# Changing a minibinder against a CheW-like protein

The target is a CheW-like domain-containing protein from Chlorobiales, possibly one domain of a longer chain.

Target sequence: MGEINLDEVNTLSSDAIKWLGNLEAEKTRSNIEAEDEAREQYIVVLVSDREIAFRVTDIEAILNVQRVSPVPGVPKYVLGICNVRGEITSVVNLHTILGLDQRRKSRRDRAAEKMVIVHGEIFSVGFLVDSVLDVIRVAEREVVKINAADGELSHIAPLSRGLYARPGEENRANDVILMDTERLLGTKELSQFQ

Starting binder, 91 residues: MLLEKLEELVELSGVRAEVLAFESVNEDGEEVYLIFVFKEDENGRFRDINPEEPIEVIKSEYEKKEENKEELLELFEEIYEKIEKVVEESR

Predicted complex (target, then binder):
């Protein structure tokens, strides 16, 4: 309790606390802005053996999978529904939508599973992902369009903004697939959830 | 927002990490903020260092404490200690 944070901050106004934080943040932001153009923040998730990324601003919520209620009679790619702040949201297997093979999981792997609620302009959909991996900041110039002739990625290309190559990574199979939320939610499989 | 305050605390600590907070629901049905801590590794990647147990903050408790600066700062100290522990354990 002798730390500086309790007594010193307790005597400071909200404006003084913001000023101190802004001074440190301003130095960091100034360096970033001087070196690069605007960057978008993405959260990177694991889906099967692929790294998939969503814009952080497109994410409404992240939940544990146990909150998904199964619904009889739905397509196999639909896991069920969840209640997000009073709204019923469909939850789907992202690996199925992207045409990726589902891998067998250990109990530890299942403990890392998350459901990512992604919102578009009209509606939201929940995606089961294997885990959250990391966060990246992506400039438009760093996005490489997926070659439509690339067989494995041909199904994913129309749903994505492109690929992001991690610095120092030479294996293109490890590139991060950046999802385009509106294109993804506009598919026949998902747009029916309104 | 909660995220901006947590980012400031992490930067002041000198730990090279990023923090993201998302809305969620815990096992008891309570609304929470789910807080992910991404620590920079030797390759410059900001990896989620505790993917099985993200930090939870009960939303209604945060909102009550937001009206009282002393209580809010105590809450942030508790969150910061959890972040520091996760970072230490990740070594």
């Amino acid at each position: 309790m002798g730390e500086i944070n309790l007594d010193e901050v307790n005597t400071l106004s909200s404006d003084a606390i913001k000023w101190l934080g802004n001074l440190e943040a301003e130095k960091t932001r100034s360096n970033i802005e001087a070196e690069d153009e605007a960057r978008e923040q993405y959260i990177v998730v694991l889906v099967s053996d692929r790294e998939i990324a969503f814009r952080v601003t497109d994410i409404e919520a992240i939940l544990n999978v146990q909150r998904v209620s199964p619904v009889p009679g739905v397509p196999k790619y639909v896991l069920g529904i969840c209640n997000v702040r009073g709204e019923i949201t469909s939850v789907v297997n992202l690996h199925t939508i992207l045409g990726l093979d589902q891998r067998r999981k250990s109990r530890r792997d299942r403990a890392a599973e998350k459901m990512v609620i992604v919102h578009g302009e009209i509606f939201s959909v929940g995606f089961l992902v294997d885990s959250v991996l990391d966060v990246i900041r992506v400039a438009e110039r760093e996005v490489v369009k997926i070659n439509a002739a690339d067989g494995e990625l041909s199904h994913i290309a129309p749903l994505s903004r492109g690929l992001y190559a991690r610095p120092g990574e030479e294996n293109r199979a490890n590139d991060v697939i950046l999802m385009d939320t509106e294109r993804l939610l506009g598919t026949k499989e998902l747009s029916q959830f309104q | 927002m909660l995220l901006e305050k947590l980012e400031e605390l992490v930067e002041l600590s000198g730990v090279r990490a990023e923090v993201l907070a998302f809305e969620s629901v815990n096992e008891d049905g309570e609304e929470v903020y789910l807080i992910f801590v991404f620590k920079e590794d030797e390759n410059g990647r900001f990896r989620d260092i505790n993917p099985e147990e993200p930090i939870e903050v009960i939303k209604s408790e945060y909102e009550k404490k937001e009206e009282n600066k002393e209580e809010l700062l105590e809450l942030f100290e508790e969150i910061y200690e959890k972040i520091e522990k996760v970072v230490e354990e990740s070594r």

The starting site is mostly strand. Target Ile43, Val56, Ile59, Ile62, Val132 and Val135 form a hydrophobic surface, with charged residues including Arg85, Asp134 and Arg137 around it. All structures and outcomes here are computer predictions, and none is measured. Each candidate is built on and compared with the baseline, the best design so far.

## 1. Glu70Gln

Glu70Gln gives a predicted loss. Neither side chain at this position in the binder's third helix makes steady target contact. The pose shifts and binder Phe36 leaves target Lys114, but other contacts form, so the cause is unclear.

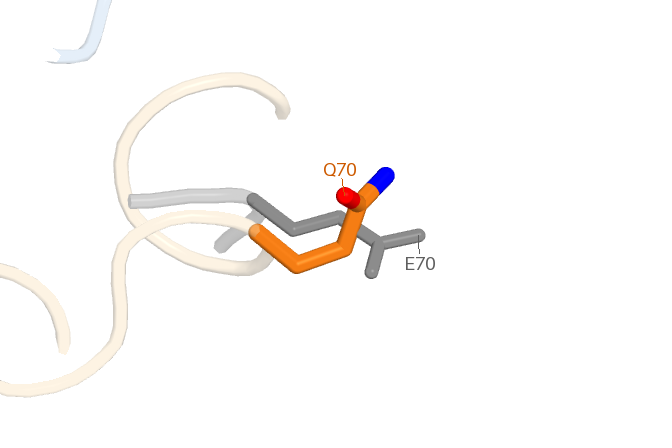
Glu70Gln, with no target residue near enough to draw; close-ups show old side chains in gray, new ones in orange and target residues in blue. Only one of the repeated predictions is pictured each time, with dashes for its possible hydrogen bonds; a bond that most other predictions lack is treated as absent in the text.

## 2. Phe22Leu

With Phe22Leu, computed binding goes down sharply. Phe22, on the binder's first strand, rests against target Ile43, Val56, Ile59 and Ile62. With leucine, the model cannot place the binder reliably. Hydrophobicity alone seems insufficient: the broad ring is probably needed to span all four residues.

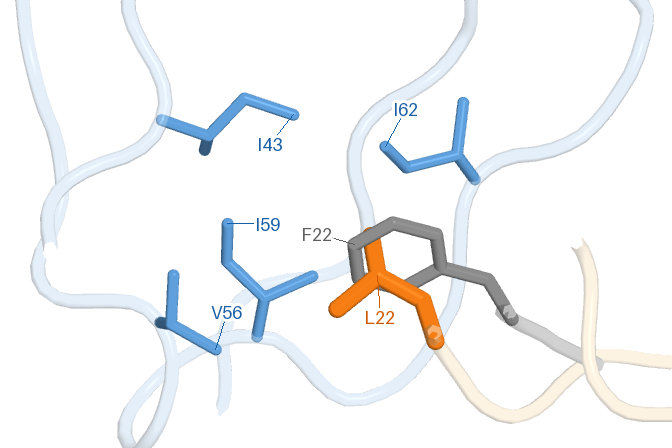
Phe22Leu with target Ile43, Val56, Ile59 and Ile62.

## 3. Phe22Gln and Glu23Arg

Together, Phe22Gln and Glu23Arg are far inferior by the score, and no dependable pose emerges. Glutamine brings a polar group to the hydrophobic patch, while arginine replaces the salt-bridge partner of target Arg85 with a like charge. Losing the ring could be enough, given candidate 2, but the effects cannot be separated.

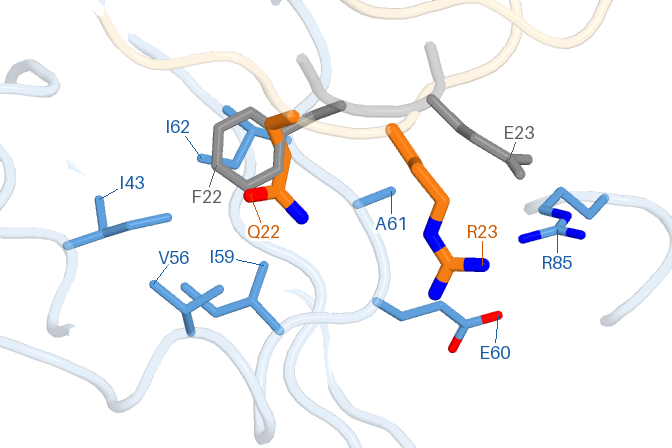
Phe22Gln and Glu23Arg with target Ile43, Val56, Ile59 to Ile62 and Arg85.

## 4. Glu18Leu and Asp48Phe

Glu18Leu with Asp48Phe brings a large predicted loss and an uncertain pose. In the baseline, first-strand Glu18 hydrogen-bonds to target Gln41 and pairs with Arg137, neither of which a leucine side chain can do. Third-strand Asp48 bonds to target Leu133 through the backbone, which a bulky ring might disturb. Either change could be responsible.

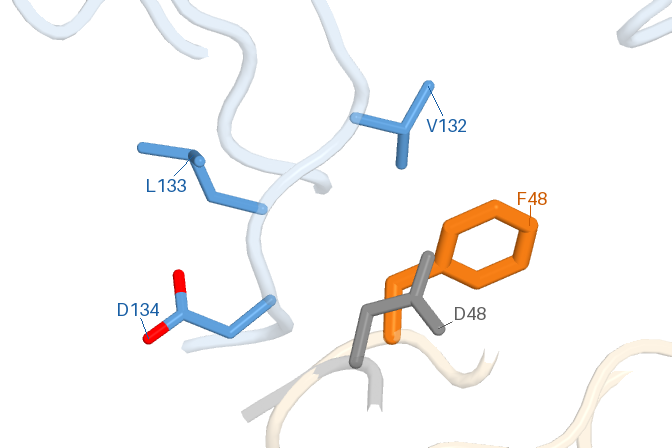
Asp48Phe with target Val132, Leu133 and Asp134.

## 5. Glu23Met

Computed binding goes up with Glu23Met. This first-strand position gives up its salt bridge to target Arg85 but keeps its backbone hydrogen bond to Ile62. In a shifted pose, methionine lies against target Ala61 and Arg85. Nonpolar packing, which arginine's long stem can supply, seems worth more here than the charge pair. Met23 enters the baseline.

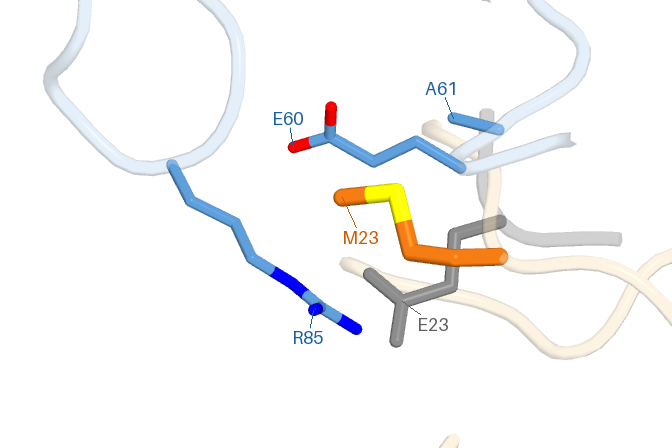
Glu23Met with target Glu60, Ala61 and Arg85.

## 6. Glu18Arg

Glu18Arg is far inferior by the score. Arginine still touches target Val135, but the hydrogen bond to Gln41 and the salt bridge to Arg137 disappear. Binder Phe38 also leaves target Ile43, and binder Glu31 loses a salt bridge to target Arg85. An acid at position 18 probably helps anchor the strand, which would also fit candidate 4.

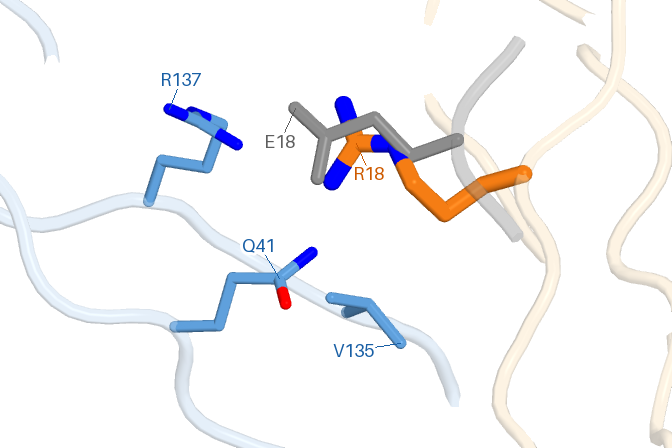
Glu18Arg with target Gln41, Val135 and Arg137.

## 7. Arg45Ala

Arg45Ala produces a predicted loss. From the binder's third strand, Arg45 forms salt bridges with target Glu51 and Asp134, despite lying near target Arg166. Alanine makes no lasting contact. The pose moves and binder Arg47 pairs with Asp134 instead, apparently an incomplete substitute for an arginine that reaches both acids.

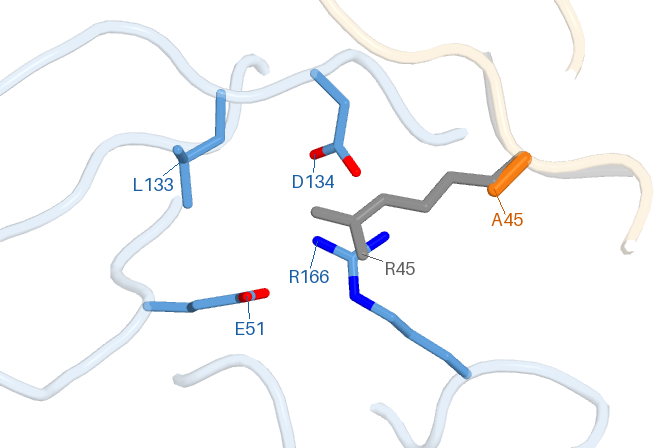
Arg45Ala with target Glu51, Leu133, Asp134 and Arg166.

## 8. Gly29Asp

Gly29Asp leaves computed binding about level. Second-strand Gly29 only grazes target Arg67, whereas aspartate forms a salt bridge with it. Meanwhile the pose shifts and binder Phe38 loses target Ile43. The new pair may be offset by that loss, or simply worth little. The baseline keeps glycine.

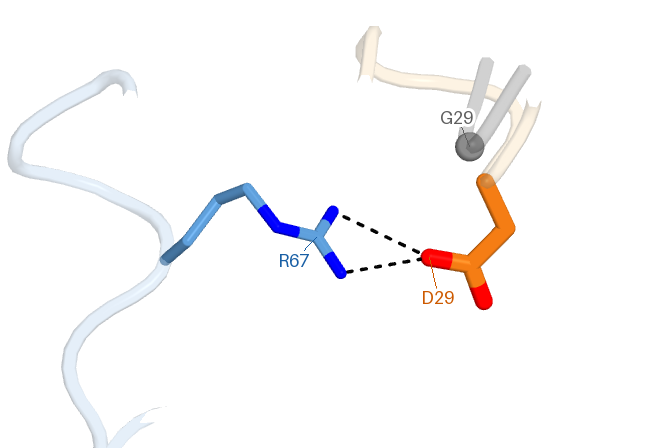
Gly29Asp with target Arg67.

## 9. Arg45Glu

The predicted loss from Arg45Glu is large. Glutamate pairs with target Arg166 but puts negative charge beside Asp134, and both original salt bridges go. Binder Arg47 again reaches Asp134, yet the shifted pose loses the backbone bond from binder Phe46 to target Val135. Reversing the charge costs more than removing it, suggesting that the target's acids dominate this spot.

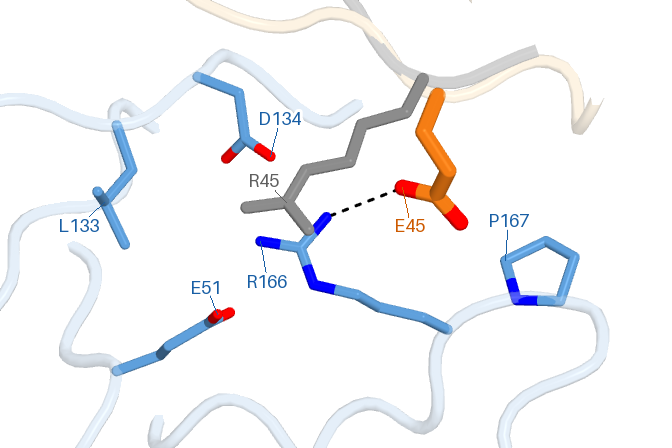
Arg45Glu with target Glu51, Leu133, Asp134, Arg166 and Pro167.

## 10. Glu52Leu

Glu52Leu makes no clear difference to the score. In the baseline, this binder loop residue touches target Ala111. Leucine adds Ala112 as the pose shifts. The position appears to tolerate a nonpolar side chain, though the extra contact brings no evident benefit. Glu52 stays.

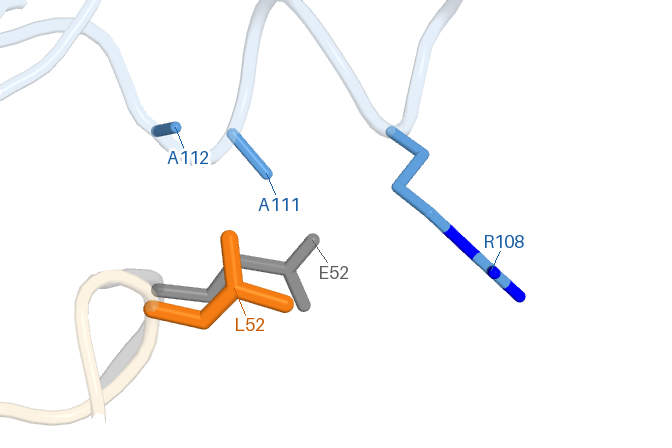
Glu52Leu with target Arg108, Ala111 and Ala112.

## 11. Phe46Tyr

Computed binding goes down with Phe46Tyr. Tyrosine keeps the third strand's backbone bond to target Val135 and adds packing against it. However, the binder moves: its Phe38 leaves target Ile43, and its Pro51 loses a backbone hydrogen bond to target Lys114. Accommodating the hydroxyl may cost more than the local contact returns.

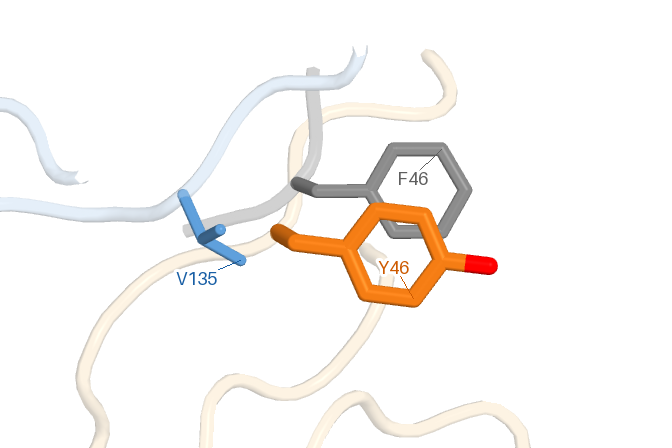
Phe46Tyr with target Val135.

## 12. Phe38His

Phe38His is far inferior by the score. Second-strand Phe38 covers target Ile43, Val132, Asp134 and Val135, and with histidine the binder's placement becomes uncertain. A smaller, more polar ring probably suits this largely hydrophobic surface poorly.

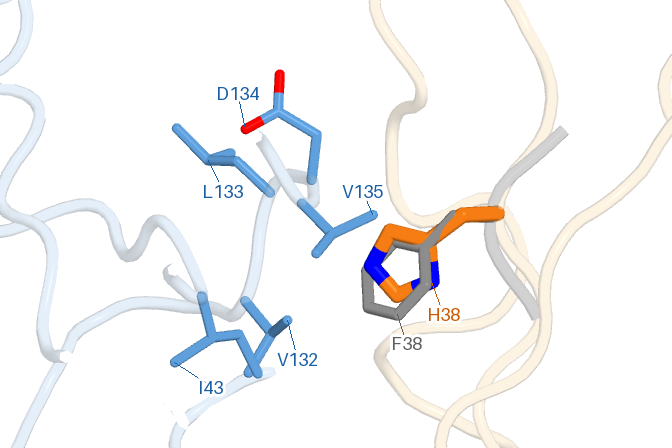
Phe38His, laid onto the baseline pose, with target Ile43 and Val132 to Val135.

## 13. Ser13Arg and Gly29Asp

Combining Ser13Arg and Gly29Asp leaves the score essentially unchanged. Position 13, in the binder's first helix, has no steady target contact as serine or arginine. Asp29 again pairs with target Arg67, and again no benefit shows. Neither change is kept.

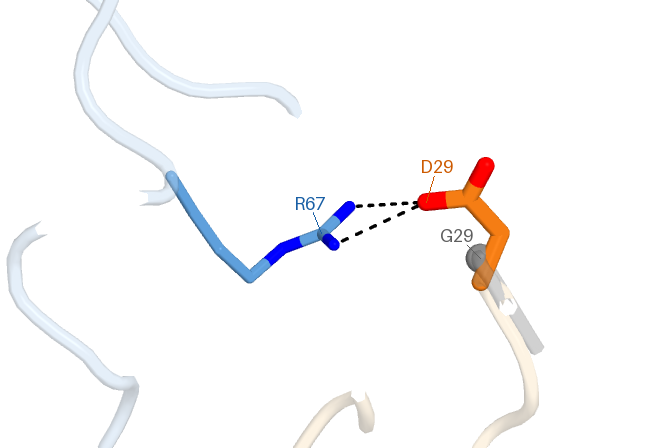
Gly29Asp with target Arg67.

## 14. Leu2Arg and Glu52Phe

Leu2Arg with Glu52Phe yields a predicted gain. Position 2, in the binder's opening loop, makes no steady target contact before or after. Phe52 extends the packing from target Ala111 to Arg108 and Ala112, plausibly because a ring covers more surface than glutamate or leucine.

Contacts also appear with a target helix: binder Met1 meets its Leu23, binder Val10 its Trp19, and binder Glu11 its Lys18. Neither change is tested alone, so the credit cannot be assigned. Both enter the baseline.

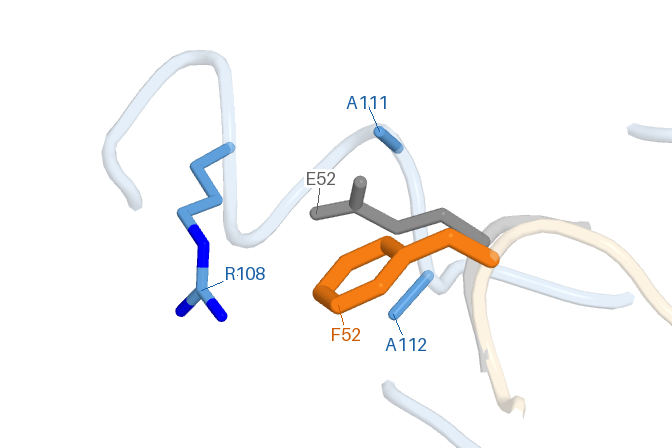
Glu52Phe with target Arg108, Ala111 and Ala112.

## 15. Phe38Asp

Phe38Asp sends computed binding steeply down, leaving no trustworthy pose. Aspartate removes the ring from target Ile43, Val132 and Val135 and would place a negative charge near Asp134. Like histidine, it points to a need for a large nonpolar side chain.

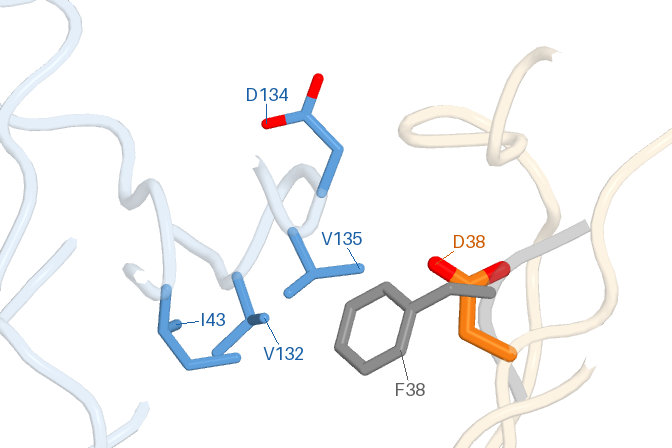
Phe38Asp, laid onto the baseline pose, with target Ile43, Val132, Asp134 and Val135.

## 16. Ser13Arg

On its own, Ser13Arg is superior by the score. Where serine had no steady contact, arginine now lies against target Asp15 and forms a salt bridge with it. The pose shifts, and binder Lys5 engages target Trp19 while binder Met1, Glu8 and Val10 lose contacts with that helix. Arg13 found no partner in candidate 13, so its value probably depends on how the rest of the design positions the first helix. The change is kept.

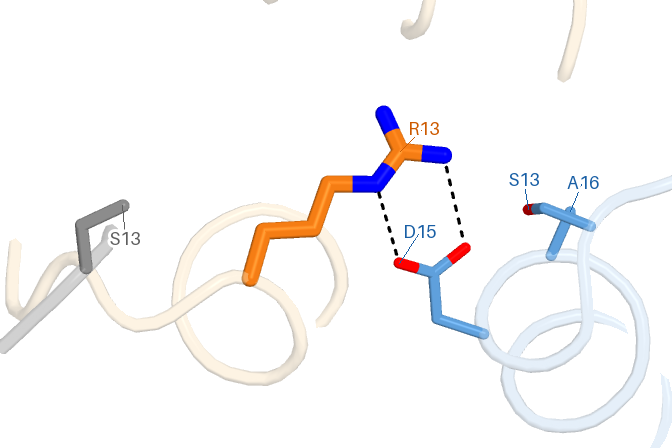
Ser13Arg, with the old binder laid onto the new pose, beside target Ser13, Asp15 and Ala16.

## What the target wants

Candidate 16 is the best overall, carrying Leu2Arg, Ser13Arg, Glu23Met and Glu52Phe. It is far superior to the start by the score, and its predicted interface is confident.

Final binder: MRLEKLEELVELRGVRAEVLAFMSVNEDGEEVYLIFVFKEDENGRFRDINPFEPIEVIKSEYEKKEENKEELLELFEEIYEKIEKVVEESR

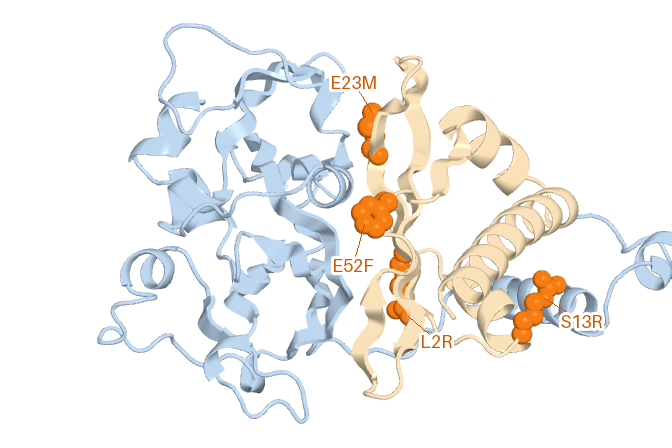
The final complex, with the target pale blue, the binder pale orange and changed side chains as orange spheres.

The predictions favor phenylalanine at binder positions 22 and 38, covering the hydrophobic surface around target Ile43. They also favor matched charges nearby: binder Glu18 facing target Arg137 and Gln41, and binder Arg45 facing target Glu51 and Asp134. Backbone bonds from binder positions 23, 46 and 48 hold the strands against the target, with methionine preferred to glutamate at 23 and phenylalanine to tyrosine at 46.

Beyond the strands, the modelled interface favors binder Arg13 near target Asp15, when the helix lies within reach. Binder Phe52 against target Ala111 and Ala112 is supported only in combination with Arg2. Binder Leu9, Leu12, Leu72, Leu73 and Phe76 gather around target Trp19, though no candidate tests them.

The predictions argue against smaller or polar residues at binder positions 22 and 38, reversed charges at 18 and 45, and glutamine at 70. An added contact is no guarantee: the salt bridge to target Arg67 brings no computed gain.